The target was a bacterial protein of the VOC (vicinal oxygen chelate) family.

Target sequence: MTPDTTSDTAPDVTRDVAHHEAGPSADRAVPERYRTAVVPHIMVTDAPAALSFYRRAFGAVEEFRLDHPGGGVLHAEIRIAGAVLMLGDVSEGPFTAPTALGGTSTALHVFVPDVDAVVRTAVPEGAELLQPPADQFHGDRTAILRDPFGHLWIFLTHLRDIPLPDLRPGPADA

The site centred on the target's strand residues Glu62 to Asp67, Leu74, His75, Glu77 and Met86, together with His68 and Pro69 in a loop. Another loop contributed Ala29 to Pro31, and a helix Arg33 and Tyr34.

The starting design was a 78-residue helical minibinder: SEKEEVLKSLLEQLKKAENLKEVQKVFQDALYFLAKLEPLEAKEFAEKFAEEVYKIDPGLFIFREVILEYGEWRASQA

Here is the predicted structure of the unmutated complex.
């Protein structure tokens, strides 16, 4: 059960070196899911409702959540298309939700097998379709959605790799 | 004491946990117990629990941070 990454530091000769105490053992303690990408931590005003929406609309899988005993969610982690996302209810501190700001400066890019399917499930659940699915010049099919909590999402399906010298705008290049 | 018995029980459950949902249950139970304690007792229990969690599995640092933050929040309400 317990990850073993920290147990192999038993000989302490290297512990007197600042690098070892702050370096490899500390890095090994960080779960792999947090080491492979920047992990977004988004805030919403109703995290229980948001978790339900992300499950139904985006196929999110809840890894875990910790509820505040007085109501709301202290911390939750979900996966969308395999990528980890953290979220919780807006609380005191520097964090706030897009609805309080009138927007957001960030969009979440998610590569999925079928962007059209995501749009078909998300819009009935309450997502606002800002850009309908469309094939882009560079080989991706994309859609842009705003969720009911104000966060922006760009869902993409990679259709094909197009080397830059072979890019051919328009149908004449078949 | 009840606190000592609860602490031992939570830690035994944590040592047996095999997935994140089982870990979630342990920490959720801890949060509910913290909510029943007096504010400064909650902070002390949270710190002790977090310390023991670190010894069991340092990779649960997010869970530990949530417990510590809740304990600090409780103390601020004293």
């Amino acid at each position: 059960m317990t990850p073993d990454t920290t147990s192999d530091t038993a000989p302490d000769v290297t512990r007197d070196v600042a690098h070892h105490e702050a370096g490899p053992s500390a890095d090994r303690a960080v779960p792999e899911r947090y080491r492979t990408a920047v992990v977004p931590h988004i805030m919403v005003t109703d995290a229980p409702a948001a978790l339900s929406f992300y499950r139904r609309a985006f196929g999110a899988v809840e890894e875990f959540r910790l509820d505040h005993p007085g109501g709301g969610v202290l911390h939750a982690e979900i996966r969308i298309a395999g990528a980890v996302l953290m979220l919780g209810d807006v609380s005191e501190g520097p964090f706030t939700a897009p609805t309080a700001l009138g927007g957001t400066s960030t969009a979440l890019h998610v590569f999925v097998p079928d962007v059209d399917a995501v749009v078909r499930t998300a819009v009935p659940e309450g997502a606002e379709l800002l850009q309908p699915p469309a094939d882009q010049f560079h080989g991706d099919r994309t859609a842009i959605l705003r969720d009911p909590f104000g966060h922006l999402w760009i869902f993409l399906t990679h259709l094909r790799d197009i080397p830059l010298p072979d890019l051919r705008p328009g149908p004449a290049d078949a | 004491s009840e606190k000592e018995e609860v602490l031992k029980s939570l830690l035994e459950q944590l040592k047996k946990a095999e997935n994140l949902k089982e870990v979630q249950k342990v920490f959720q139970d801890a949060l509910y117990f913290l909510a029943k304690l007096e504010p400064l007792e909650a902070k002390e229990f949270a710190e002790k629990f977090a310390e023991e969690v670190y010894k069991i599995d340092p990779g649960l640092f997010i869970f530990r941070e949530v417990i510590l933050e809740y304990g600090e929040w409780r103390a601020s309400q004293a």

None of these binders was made or assayed; all structures and outcomes were computed.

The binder met the target with two helices. On helix 2, Lys21 formed a salt bridge with target Glu62, while Gln24 and Gln28 hydrogen-bonded to the backbone of target Arg65 and Asp67. Binder Phe27 and Leu31 lay against target Leu66. On helix 4, Phe61, Ile62, Phe63, Val66, Tyr70 and Trp73 covered a stretch of the target from Tyr34 across Phe64 and Leu66 to His68. Changes below always refer to binder residues.

For the Ile56→Thr/Ile62→Met/Tyr70→Thr candidate, the interface was predicted to bind worse than that of the starting design. On helix 4, Met62 kept isoleucine's contacts with target Tyr34 and Met86 but lost His75. Tyr70 had rested on target His68 and Pro69, whereas the short threonine only grazed target Leu74. Uncovering that loop may have been the cost. Position 56, on helix 3, had no lasting contact either way.

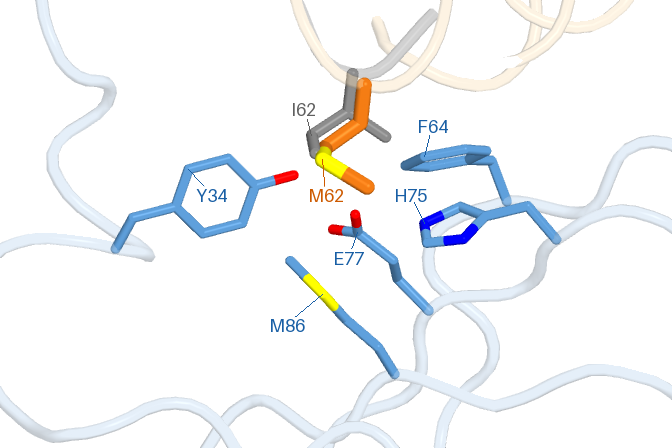
Ile62→Met near target Tyr34, His75 and Met86, with the old side chain in gray, the new one in orange and target residues in blue. Each close-up shows one of several predicted models, with close polar atoms joined by dashes; the discussion ignores those that don't recur across predictions.

The Leu14→Lys/Gln28→Asp/Asp57→Met candidate was expected to show weaker binding than the starting design. The shorter Asp28 lost glutamine's hydrogen bond to the backbone of target Asp67. A charged aspartate cannot donate such a bond, and the nearby target acid may also have repelled it. Binder Tyr32 left target Pro69, while Tyr70 gained target Leu74. Positions 14 and 57 stayed off the interface.

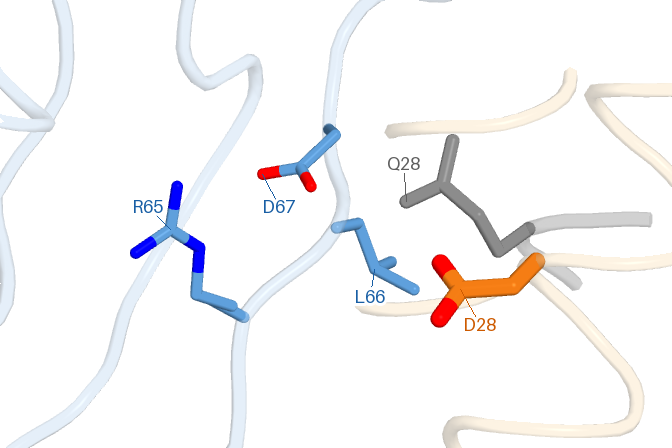
Gln28→Asp beside target Arg65, Leu66 and Asp67.

Gln28→Tyr/Pro58→Met/Gly59→Leu produced far looser predicted binding than the starting design, and the complex could not be modelled reliably. Tyrosine removed the amide that had bonded to target Asp67. The loop residues Pro58 and Gly59 had only brushed target Ala29, but replacing a rigid proline and a flexible glycine together could have reshaped the turn into helix 4.

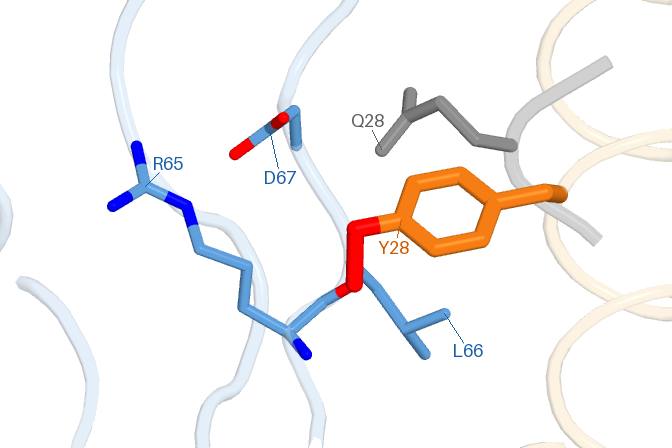
Gln28→Tyr with target Arg65, Leu66 and Asp67.

Once Glu18→Lys/Tyr32→Asn/Arg74→Met was made, the binder was predicted to grip the target more tightly than the starting design did. The pose shifted, and Asn32 on helix 2 only skimmed target Pro69, where tyrosine had packed. Neither loop position 18 nor position 74 on helix 4 held a contact before or after, so the contacts did not explain the gain. This became the best design so far, and all three changes were carried forward.

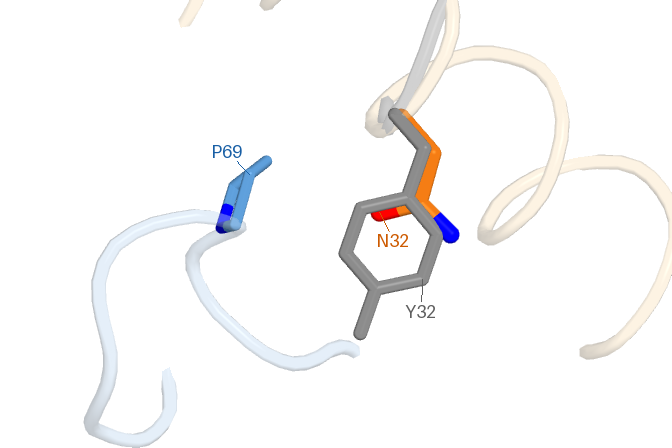
Tyr32→Asn next to target Pro69.

The bottom line on Leu20→Ala/Lys21→Phe/Gln24→Met was much poorer predicted binding than the best design so far. Phe21 could not form the salt bridge to target Glu62. Met24 still lay on target Phe64 but lost Arg65 and its backbone hydrogen bond, and Ala20 gave up leucine's light contacts. The pose moved, plausibly because this end of helix 2 had lost its polar anchors.

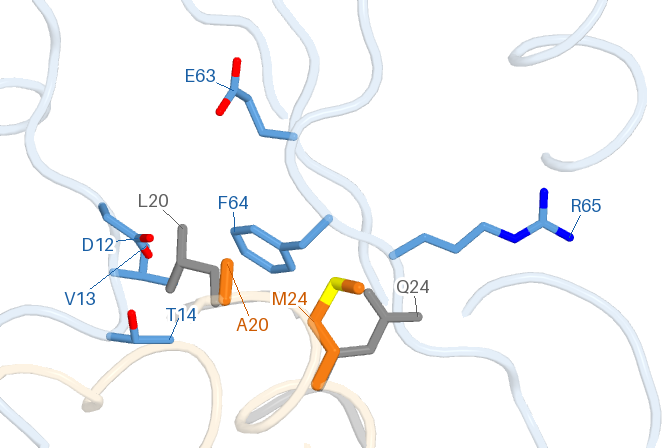
Gln24→Met and Leu20→Ala near target Glu63, Phe64 and Arg65, with the old binder laid onto the new pose.

Predicted binding after Phe27→Leu/Leu31→Gln/Ile62→Phe was far weaker, with no dependable placement of the binder. Phe27 had packed against target Leu66, and Leu31 against target Leu66, Pro69 and Leu74. A smaller residue and a polar one probably suited that greasy patch poorly. Phenylalanine may also have been too bulky where Ile62 had met target Tyr34 and His75.

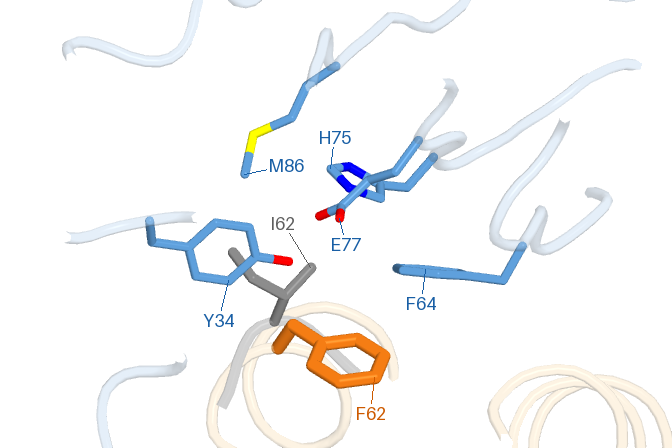
Ile62→Phe among target Tyr34, Phe64 and His75, with the variant laid onto the earlier design's pose.

For the Gln24→Glu/Gln28→Lys/Phe63→Tyr candidate, the modelled interface bound far worse, and its geometry was uncertain. Both glutamines that had bonded to the target's backbone were replaced by charges, and Tyr63 added a hydroxyl to a ring that had sat on target Phe64 and Leu66. Any of these could have been responsible.

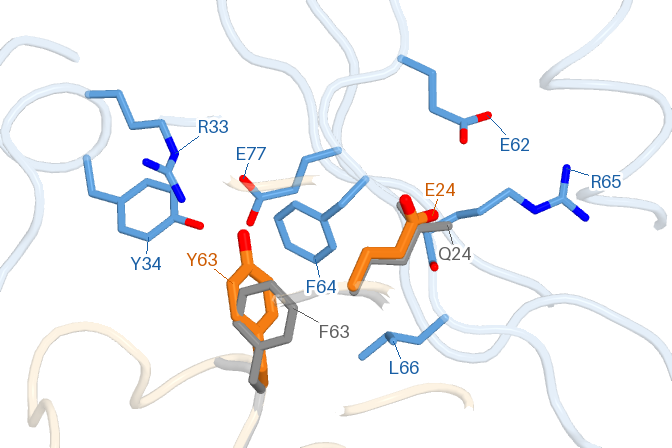
Phe63→Tyr and Gln24→Glu by target Phe64, Arg65 and Leu66, with the variant laid onto the earlier design's pose.

The Tyr54→Gln/Ile62→Thr/Val66→Thr candidate was expected to bind about on par with the best design so far. In a shifted pose, Thr66 kept valine's packing on target Leu66, Leu74 and His75, presumably because the two side chains are so similar in shape. Thr62 made only light contacts, including target Tyr34 and His75, and position 54 on helix 3 stayed clear. These changes were not kept.

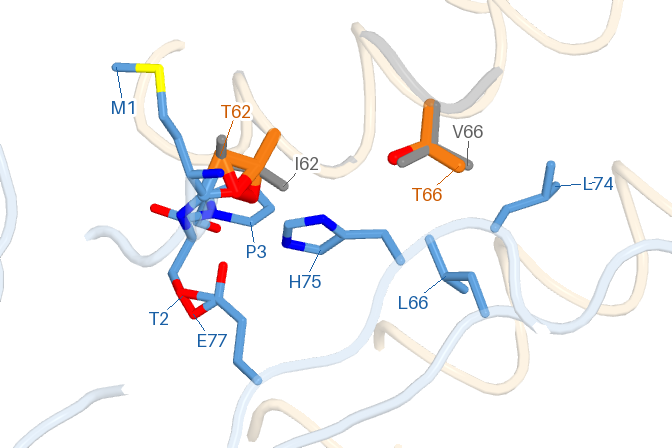
Ile62→Thr and Val66→Thr near target Leu66, Leu74 and His75, with the old binder laid onto the new pose.

Phe27→Tyr/Pro58→Glu/Tyr70→Ser, compared with the best design so far, produced much looser computed binding and no trustworthy complex. Tyr27 brought a hydroxyl to a position facing target Leu66, and serine was probably too small to cover target His68 and Pro69 as Tyr70 had. The loop also lost its proline.

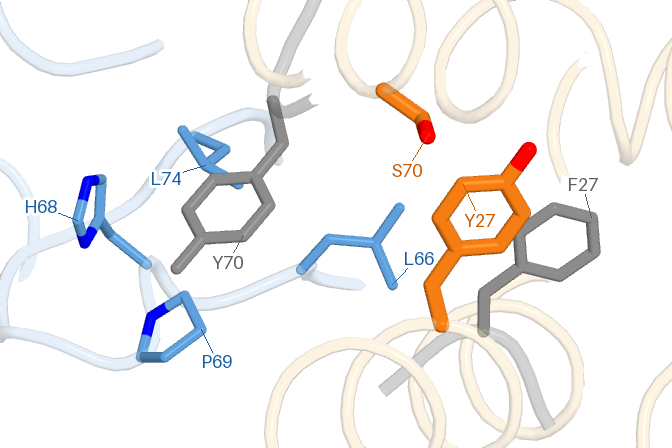
Tyr70→Ser and Phe27→Tyr by target Leu66, His68 and Pro69, with the variant laid onto the earlier design's pose.

With Phe27→Trp/Leu31→Asn/Pro58→Ser in place, the binder was predicted to grip the target far more loosely, and its position could not be established. Both helix 2 residues that had packed on target Leu66 were altered, one becoming larger and the other polar. A poor fit on that patch was a likely cause, though the loss of binder Pro58 could also have contributed.

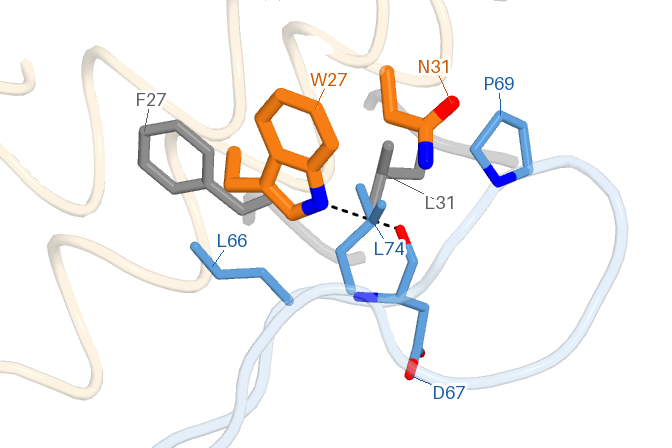
Leu31→Asn and Phe27→Trp around target Leu66, Pro69 and Leu74.

The verdict on Pro58→Asp/Tyr70→Met/Trp73→Tyr was poorer predicted binding. The pose shifted, and Tyr73 only grazed target His68, against which the larger tryptophan had packed. Met70 retained target His68 and Pro69, and Asp58 brushed target Ala29 as proline had. Less aromatic surface on the target's loop may have mattered, but no single change could be blamed.

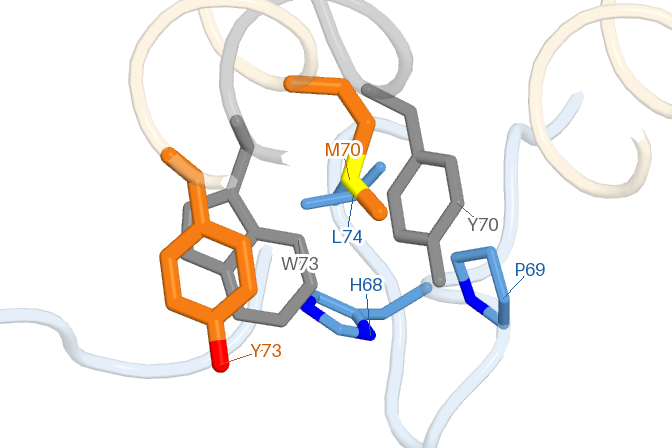
Tyr70→Met and Trp73→Tyr at target His68, Pro69 and Leu74.

Computed binding after Lys21→Arg/Leu31→Phe/Pro58→Val was much weaker. Arg21 exchanged the salt bridge with target Glu62 for a hydrogen bond to its backbone. Phe31 kept leucine's partners, but the pose moved and binder Phe27 came off target Leu66, perhaps crowded by the new ring. Firmer packing of Val58 on target Ala29 and of binder Leu20 on target Arg33 did not compensate.

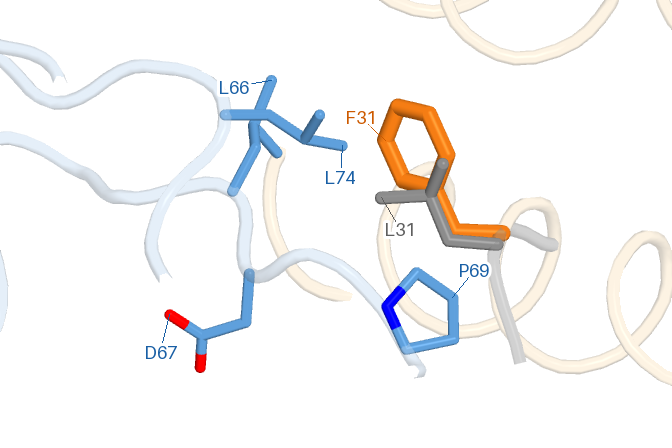
Leu31→Phe against target Leu66, Pro69 and Leu74.

For the Asn32→Lys/Lys55→Glu/Trp73→Tyr candidate, the interface was predicted to bind about as well as before. The pose shifted, and this time Tyr73 packed on target His68, suggesting that either aromatic ring could serve there. Lys32 skimmed target Pro69 as asparagine had, and position 55 on helix 3 remained off the interface. The best design so far stayed in place.

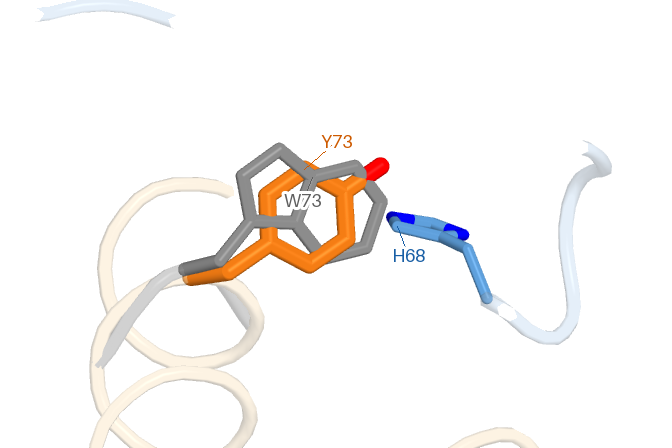
Trp73→Tyr beside target His68.

The Leu20→Asn/Asn32→Arg/Val66→Asp candidate was expected to show weaker binding than the best design so far. In an altered pose, Asp66 kept valine's contacts and added a hydrogen bond to target His75. That bond may not have repaid the cost of placing a charge against target Leu66 and Leu74, where neutral threonine had been tolerated. Asn20 also lost light contacts with target Arg33 and Phe64, and Arg32 left target Pro69.

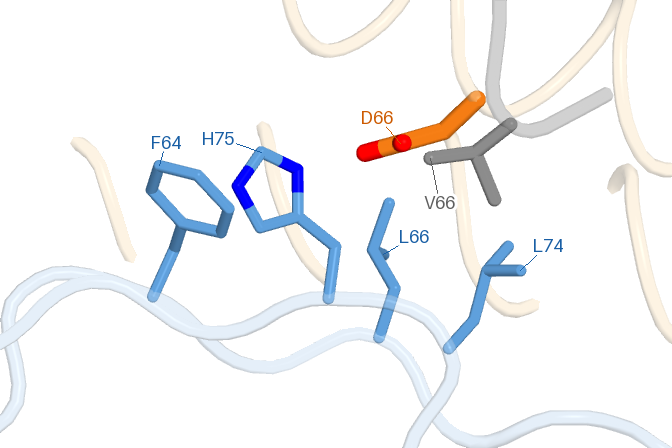
Val66→Asp among target Phe64, Leu66, Leu74 and His75.

Glu51→Lys/Tyr54→Glu/Glu72→Lys produced tighter predicted binding than the best design so far. Positions 51 and 54 on helix 3 and position 72 on helix 4 had no lasting target contact before or after, so the interface offered no explanation. Lys51 and Glu54, a turn apart, might have steadied their helix by pairing. All three changes were carried forward in the new best design.

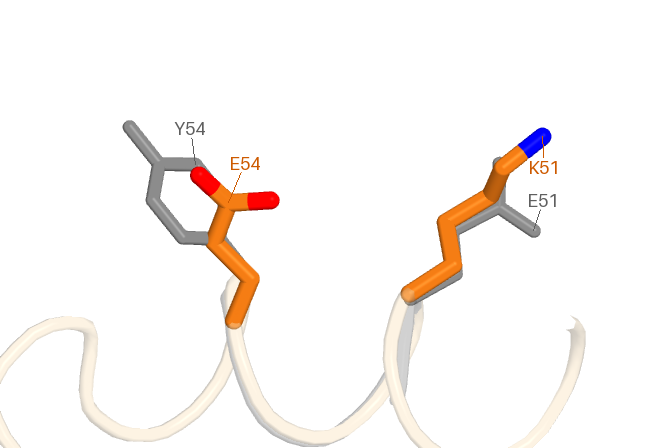
Tyr54→Glu and Glu51→Lys, with no target residue close enough to be drawn.

Once Phe27→Ile/Gly59→Val/Phe63→Tyr was made, the modelled binder held the target far more loosely. Ile27 still reached target Leu66, but Tyr63 lost it and kept only target Phe64. Val59 pressed on target Ala29, which glycine had hardly touched. That bulk or the new hydroxyl may have displaced the binder. In the new pose, its Lys21, Gln24 and Phe61 lost target Glu62, Arg65 and Pro31 respectively, although Tyr70 gained target Leu74.

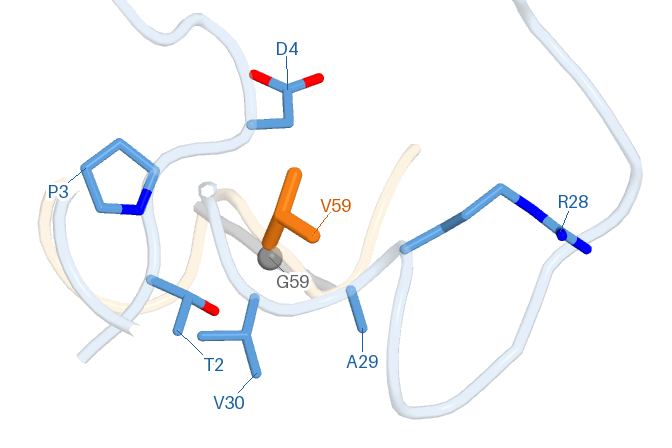
Gly59→Val near target Arg28, Ala29 and Val30, with the old binder laid onto the new pose.

The bottom line on Lys21→Arg/Phe63→Leu/Tyr70→Phe was far poorer predicted binding. Leu63 kept target Phe64 and Leu66, and Phe70 added target Leu74 to His68 and Pro69. The clear loss was the salt bridge to target Glu62, as Arg21 made no lasting contact. Both arginine candidates lacked that bridge, suggesting that positive charge alone was not enough, though neither isolated the change.

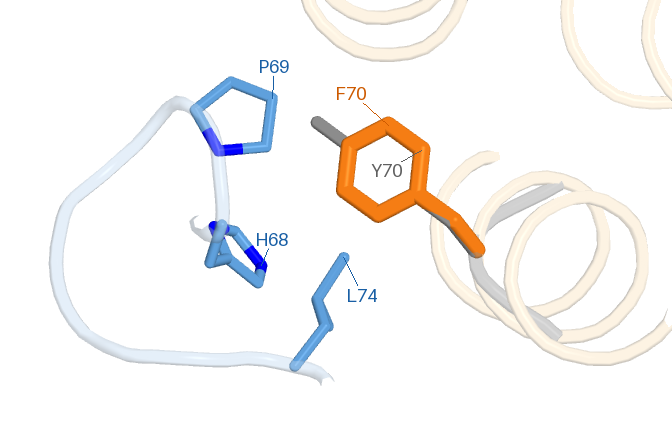
Tyr70→Phe at target His68, Pro69 and Leu74, with the old binder laid onto the new pose.

The best design overall combined Glu18→Lys/Tyr32→Asn/Arg74→Met with Glu51→Lys/Tyr54→Glu/Glu72→Lys. It was predicted to bind far better than the starting design, with a confidently modelled interface.

Final sequence: SEKEEVLKSLLEQLKKAKNLKEVQKVFQDALNFLAKLEPLEAKEFAEKFAKEVEKIDPGLFIFREVILEYGKWMASQA

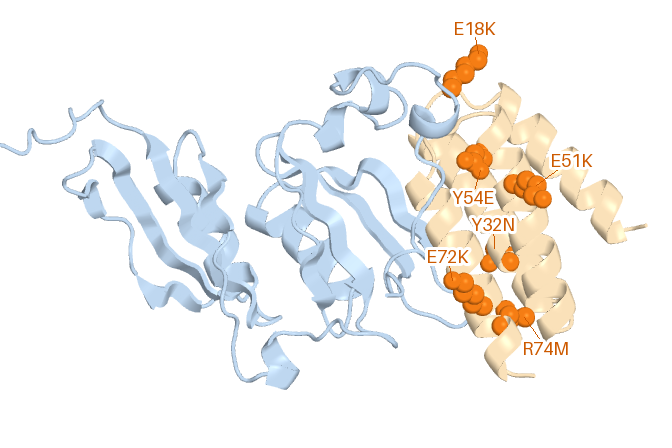
The whole final complex, with the target in pale blue, the binder in pale orange and side chains that differ from the start as orange spheres.

For this target, the predictions favored a hydrophobic centre with polar anchors along the strand. Binder Phe27, Leu31, Phe63 and Val66 surrounded target Leu66, and Phe61 and Ile62 covered target Tyr34. The favored anchors were Lys21 for target Glu62, and Gln24 and Gln28 for the backbone of target Arg65 and Asp67. Binder Leu20 packed on target Arg33 and Phe64, while Tyr70 and an aromatic ring at 73 covered the target's His68 loop. Threonine at 62 and 66 appeared tolerable.

The predictions argued against replacing those anchors, altering the size or polarity of binder positions 27, 31 and 63, putting a charge at 66, replacing Tyr70, or disturbing Pro58 and Gly59. Because changes came in groups, these cautions remained inferences. The predicted gains came from changes at the rim of the interface or away from it, with the central side chains left intact.